# A helical minibinder against a gammaproteobacterial globin

Target globin: MGINYEELFNNSYARILPGDKGDRFFTHFYTLFTKSTDDETSAHSVARRLEKQKIIYKTFFYMLSVANTHIVADYLVKITRESNPQNLNLPPSAYALWRRAVLQTVRDLDPECDEEIITAWAIVLAPGLEFMRRQAELNHKPPAQEGSA

Starting binder: MKELSEYTKEEKIKKAKDQLMYLGSYVYLMTKFFKENGATEEDKKELKQQTDAYLAIVKLILQ

Computed backbone of the complex, before any changes:
Amino acid sequence: MGINYEELFNNSYARILPGDKGDRFFTHFYTLFTKSTDDETSAHSVARRLEKQKIIYKTFFYMLSVANTHIVADYLVKITRESNPQNLNLPPSAYALWRRAVLQTVRDLDPECDEEIITAWAIVLAPGLEFMRRQAELNHKPPAQEGSA
Amino acid sequence: MKELSEYTKEEKIKKAKDQLMYLGSYVYLMTKFFKENGATEEDKKELKQQTDAYLAIVKLILQ
């Protein structure tokens, strides 16, 4: 009998994300993610902050929709996948930082968090993260030019 | 990972309900965000697509 990681994920989710709990979750996540991506303060930083917040919300929920819709594909695959526009792509390297920030947010906010809950989040998020990272590689391919000699 | 054809109807309905929970969170957060900060026409179109997905899942559960 194996561990039901989806049930662990959904129980953790229900403790920290629905409704107004999501405000705290995404504020904390945004803070950790932007700290790792080195934002500078400027006159334009408010607009950049708001745009990054939109990207973070859309990316998180589109990853869940893609992974979960895969299971319910005979119901909704086309509608859900068409609502995940490629303009949400981050650079490929950003998805590892995104993953770290989400997992640390769960660790910081879920009062019942343990290593099995962290594993559950990692397992459930992995297909969507890899899908988005792969799409970002196709969109952000580096030039074929050599950098040093 | 199970192939799609290996899921029972009950398993698919449970997954659909989980998806409704996630979409409900998204609609709540994005509606609040847009109310406070404004929304472009593209933002409104994308939010409508998610509410349409929510309704489609509800219909599938109710069949």

The binder has 63 residues and makes most of its contacts through its first helix. This helix lies across the target's Tyr13, Phe26, Tyr57 and Phe61, a hydrophobic surface bordered by Glu6, Asn10, Asp20 and Asp23. Acidic residues on the binder's second helix meet the target's Lys54 and Lys58.

All structures and binding outcomes here come from prediction, not experiment. Each mutant is compared with the parent, the best design so far.

## The polar borders

The first mutant combines Y7F and K32R. Binder Tyr7 rests on target Ile71, and binder Lys32 forms a salt bridge with target Asp23. Predicted affinity is essentially unchanged, and the starting design remains the parent. Phe7 has no lasting contact, while Arg32 reaches both Asp20 and Asp23 on the target, with no net benefit for the pair.

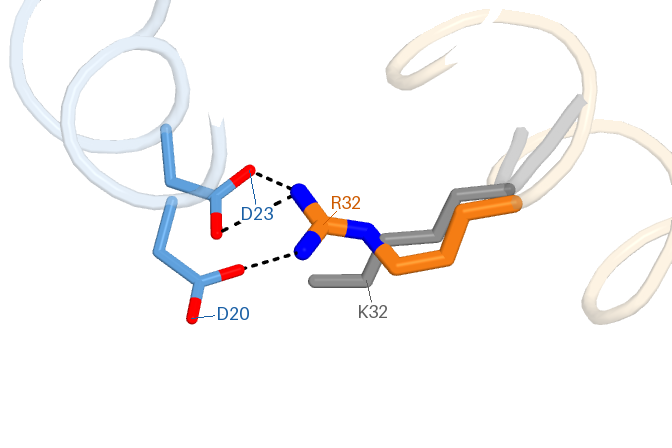
K32R beside target Asp20 and Asp23, with the old side chain gray, the new one orange and target residues blue. The close-ups each come from a single predicted structure, whose polar contacts are dashed; only those that persist from model to model count as bonds in the text.

D18F and Q50K replace binder Asp18, which hydrogen-bonds to target Asn10, and Gln50, which packs against target Tyr62 and hydrogen-bonds to Ser83. Computed binding goes up, and this mutant becomes the parent. The pose shifts: Phe18 lies against the target's Glu6 and Asn10, Lys50 stays on Tyr62, and binder Lys14 pairs with target Glu7. Removing a negative charge near Glu6 may help, though either change could be responsible.

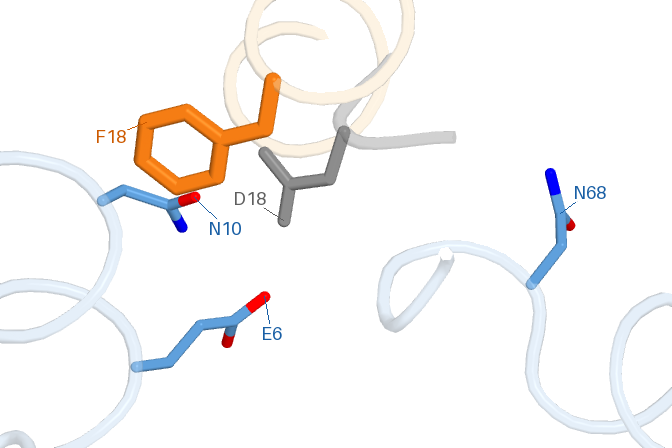
D18F with target Glu6, Asn10 and Asn68.

Next come V27I, at a position with no persistent target contact, and F34Y, where the binder's ring leans on target Lys54. The pair is predicted to stabilize the complex, and both changes are carried forward. Ile27 still has no partner, whereas Tyr34 keeps the packing and adds a hydrogen bond to target Lys58. That bond is a plausible source of the gain, although an indirect contribution from Ile27 cannot be excluded.

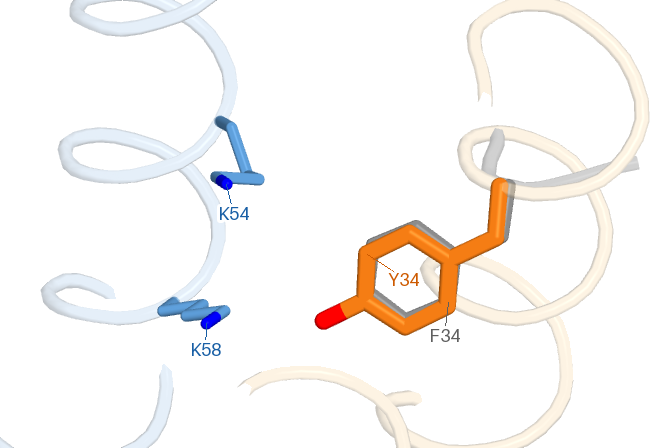
F34Y with target Lys54 and Lys58.

## The second helix and the central contacts

A53N and L60I alter second-helix residues that do not steadily touch the target in this parent. The mutant ranks about level and is not kept. Neither new side chain finds the target, which probably explains the indifference.

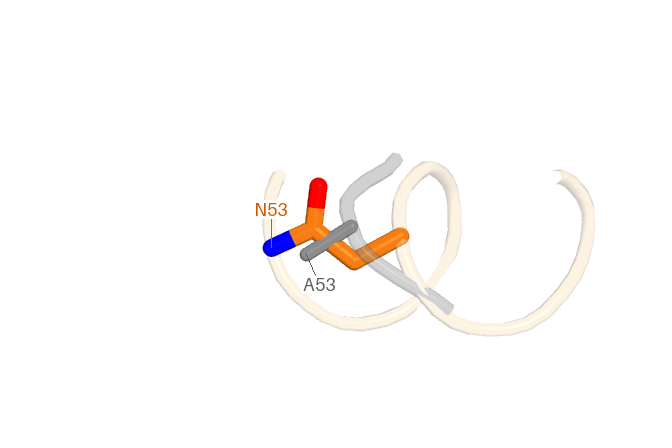
A53N, with no target residue near enough to be drawn.

Y22R is paired with Q49E. Binder Tyr22 nestles against the target's Phe9, Tyr13 and Leu64 and hydrogen-bonds to Asn10, while Gln49 has no regular partner. Predicted affinity falls sharply. Arg22 retains Tyr13 and bonds to the Leu64 backbone but gives up the other contacts, and Glu49 stays unengaged. A flexible, charged chain is probably a poor substitute for a ring in this largely hydrophobic niche.

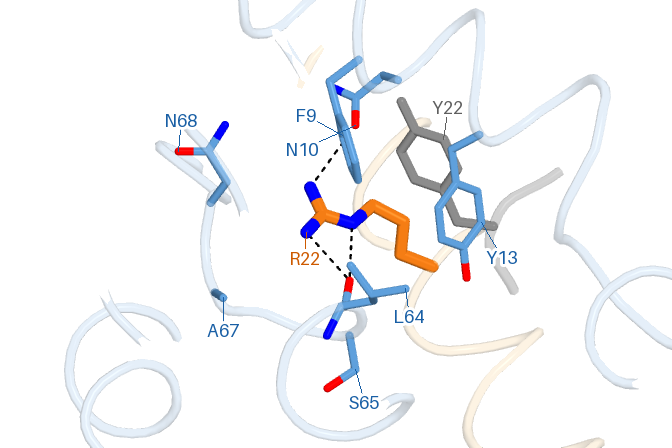
Y22R among target Phe9, Asn10, Tyr13 and Leu64.

M21Y and Y26L change binder Met21, which covers target Tyr13, Ala14 and Pro18, and Tyr26, which lies against target Lys58 and Phe61. The predicted effect is strongly negative. Tyr21 touches only Tyr13, Leu26 keeps the same partners, and binder Tyr34 loses its bond to Lys58. A rigid ring may follow the surface less well than methionine, though the smaller Leu26 could also contribute.

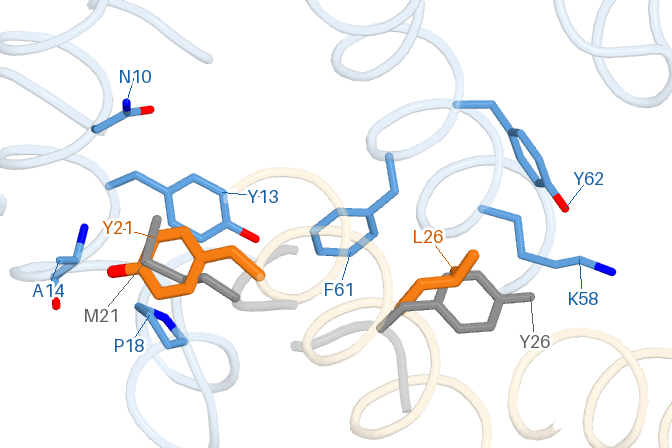
M21Y and Y26L with target Tyr13, Ala14, Pro18, Lys58 and Phe61.

In the F18M and M30I mutant, the outgoing side chains rest on target Asn10 and Lys58, respectively. Computed binding goes down. Both replacements keep those partners, so the contacts leave the decline unexplained.

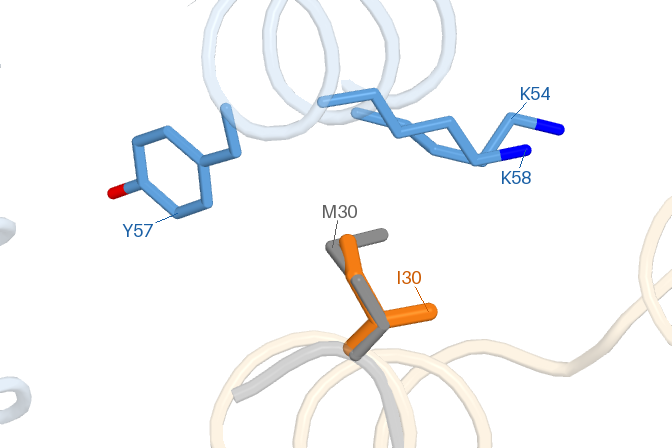
M30I near target Lys54, Tyr57 and Lys58.

S25N and Y28E follow. Binder Ser25 hydrogen-bonds to target Tyr13 and touches Phe61, while Tyr28 spans target Gly19, Asp20 and Asp23, hydrogen-bonding to Asp23. This mutant ranks far lower. Asn25 keeps the Tyr13 bond and adds bonds to the target backbone at Leu17 and Gly19, but leaves Phe61; Glu28 only grazes Gly19. Neighboring binder residues also lose packing. Crowding at position 25 and repulsion between Glu28 and the target's aspartates are both plausible.

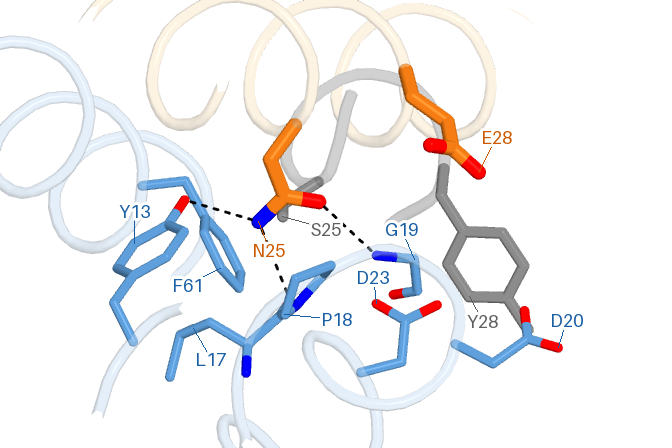
S25N and Y28E with target Tyr13, Leu17, Gly19, Asp20, Asp23 and Phe61.

On the second helix, K50F removes a lysine that hydrogen-bonds to target Tyr62 in this parent, and I57V shortens a side chain with no stable target contact. The pair is predicted to destabilize the complex. Phe50 settles on target Ile79 instead, and the salt bridge from binder Glu42 to target Lys78 disappears. The new hydrophobic contact may not repay the lost polar ones.

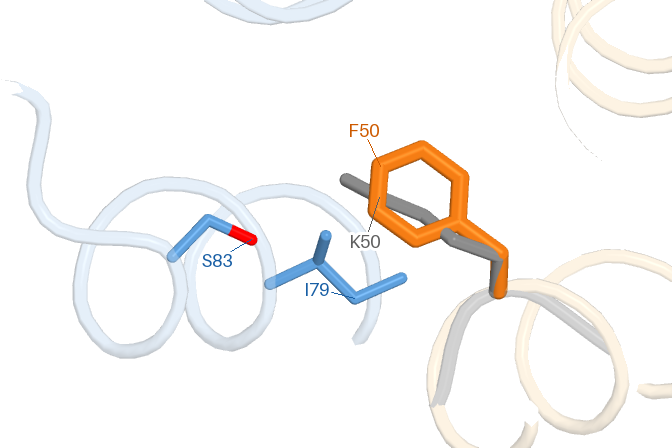
K50F with target Ile79 and Ser83, the old binder overlaid on the new pose.

## Along the first helix

F18L and K32N replace the ring on target Asn10 and the lysine paired with target Asp23. Computed binding holds roughly steady, so the parent stays. Leu18 still covers Asn10, but Asn32 makes no lasting contact, and binder Tyr28 also lets go of Asp23. These links to Asp23 appear dispensable, as does aromatic character at position 18.

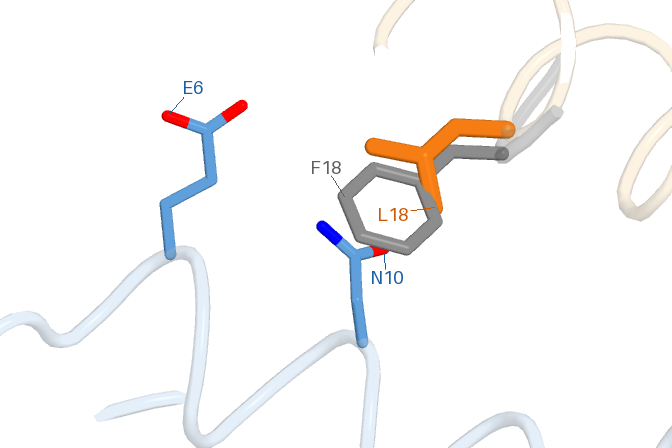
F18L beside target Glu6 and Asn10.

K14H changes a lysine that now only brushes target Glu7, and M30Y changes the methionine on target Lys58. Predicted affinity falls steeply. His14 hydrogen-bonds to Glu7, and Tyr30 packs against target Lys54 and Lys58 and bonds to their backbone, yet binder Tyr28 and Lys32 lose contacts with Asp23. The bulky ring may disturb how the helix sits. Given the earlier decline with isoleucine, position 30 may suit a flexible, unbranched chain, though neither change is tested alone.

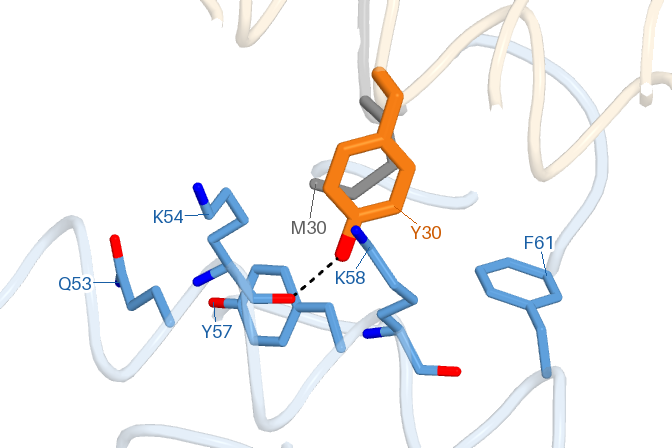
M30Y with target Lys54, Tyr57, Lys58 and Phe61.

F18Y and N37L alter the binder residues lying on target Asn10 and Leu50, respectively. The predicted effect is neutral, and neither is adopted. Tyr18 touches target Glu6 as well as Asn10, and Leu37 spreads over target Ala47, Leu50, Glu51 and Lys54. Some packing is lost elsewhere, which may offset the broader coverage.

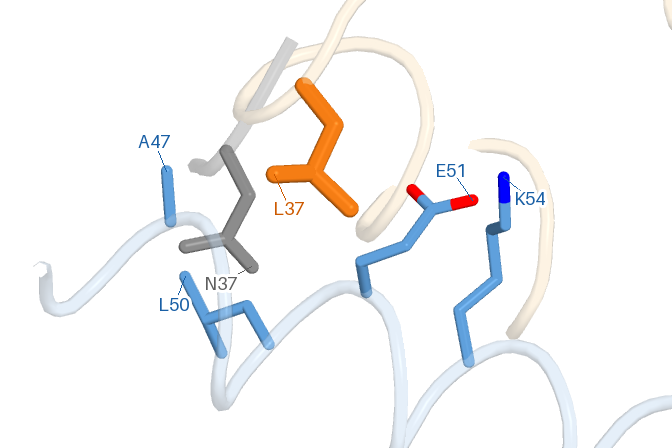
N37L with target Ala47, Leu50, Glu51 and Lys54.

K15R exchanges the lysine bridging to target Glu6, while Y28A removes the ring over target Gly19, Asp20 and Asp23. The mutant ranks about the same, leaving the parent in place. Arg15 preserves the salt bridge, and Ala28 scarcely reaches Gly19. The ring thus seems to contribute little, suggesting that the earlier large drop came from Asn25 or the charge of Glu28 rather than from losing tyrosine.

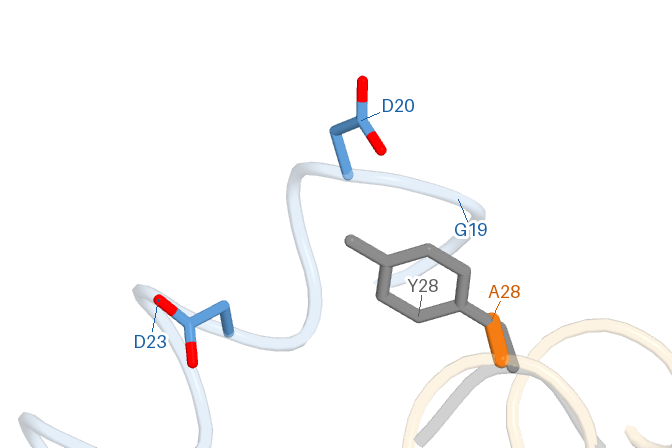
Y28A beside target Gly19, Asp20 and Asp23.

M21F and Y34V replace the methionine on target Tyr13, Ala14 and Pro18 and the tyrosine that engages target Lys54 and Lys58. Computed binding goes down markedly. The pose moves, Phe21 is left with a backbone hydrogen bond to Tyr13, and Val34 has no steady partner. Both aromatic replacements at position 21 lose Ala14 and Pro18, hinting at a poor fit, but losing Tyr34 could matter as much.

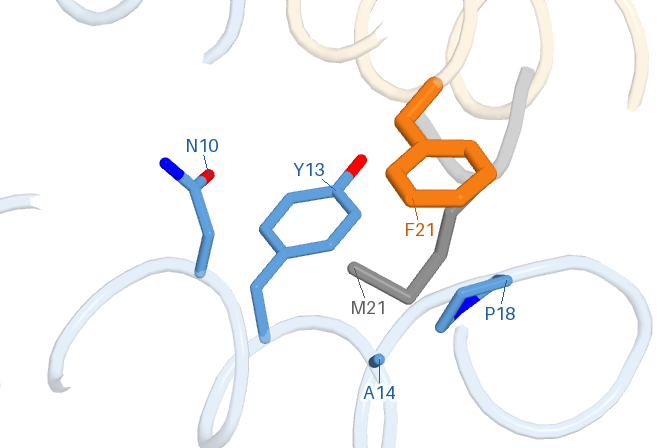
M21F with target Asn10, Tyr13, Ala14 and Pro18.

L29Y is combined with N37L. Binder Leu29 sits among the target's Phe26, Tyr57 and Phe61, and Asn37 touches Leu50. The pair is predicted to destabilize the complex severely. Tyr29 keeps Tyr57 but abandons both phenylalanines, hydrogen-bonding instead to target Gly19, Gly22 and Asp23; Leu37 again broadens its contacts. Since N37L was tolerated earlier, Tyr29 is the likelier cause, perhaps being too long and polar for this aromatic pocket.

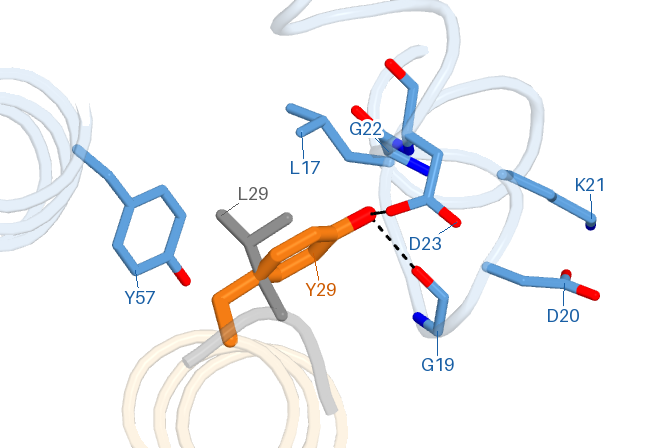
L29Y with target Gly19, Gly22, Asp23 and Tyr57.

S25V and F33L change the serine bonded to target Tyr13 and the ring lying across target Gln53, Lys54 and Tyr57. Predicted affinity falls a long way. Val25 packs against target Tyr13, Leu17 and Pro18 but cannot make the hydrogen bond, and Leu33 retains only Lys54. As with asparagine, a larger residue at position 25 loses Phe61, suggesting limited room, although the reduced coverage at position 33 may share the cost.

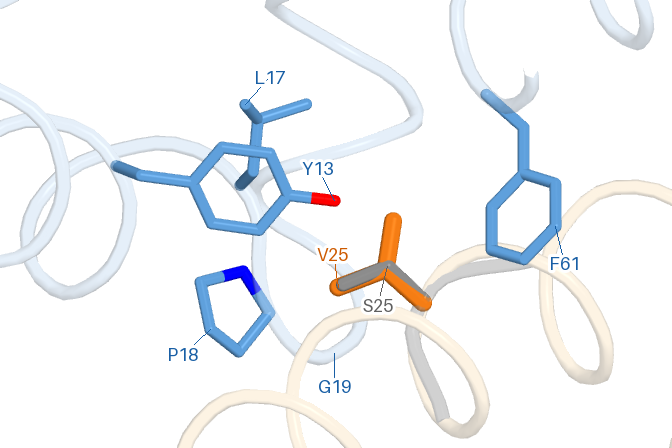
S25V with target Tyr13, Leu17, Pro18 and Phe61.

## The interface as a whole

The best design carries D18F, V27I, F34Y and Q50K. It ranks far higher than the start, and its interface is predicted with confidence.

Final binder: MKELSEYTKEEKIKKAKFQLMYLGSYIYLMTKFYKENGATEEDKKELKQKTDAYLAIVKLILQ

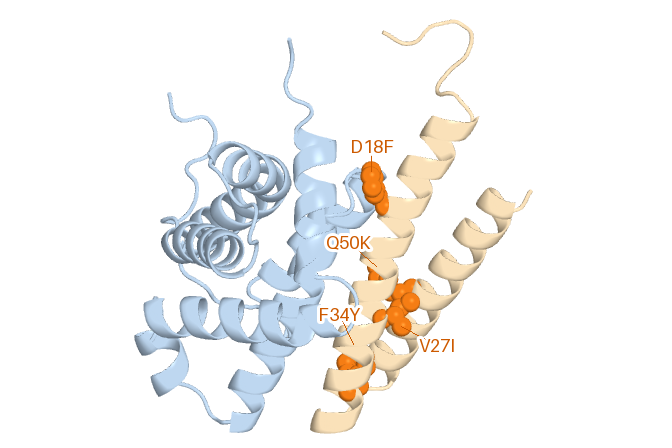
The final complex, with the target pale blue, the binder pale orange and side chains that differ from the start as orange spheres.

Because changes come in pairs, individual preferences remain inferences. The predictions favor a closely fitted first helix: an aromatic Tyr22 against target Phe9, Tyr13 and Leu64, a compact Leu29 among the target's aromatic rings, and a small Ser25 bonding to target Tyr13. They also favor flexible methionines at binder positions 21 and 30, and keeping the rings of Tyr26 and Phe33.

Around that center, the favored binder meets target Lys54 and Lys58 with Tyr34, Asp43 and Glu46, target Lys78 with Glu42, and target Tyr62 with Lys50. Position 18 accepts phenylalanine, leucine or tyrosine over target Asn10. Binder positions 15, 28, 32 and 37 allow some variation, though an acid at 28 is suspect beside the target's aspartates. The predictions argue against charge at position 22, added bulk at 21, 25, 29 or 30, and trading fitted central packing for extra hydrogen bonds.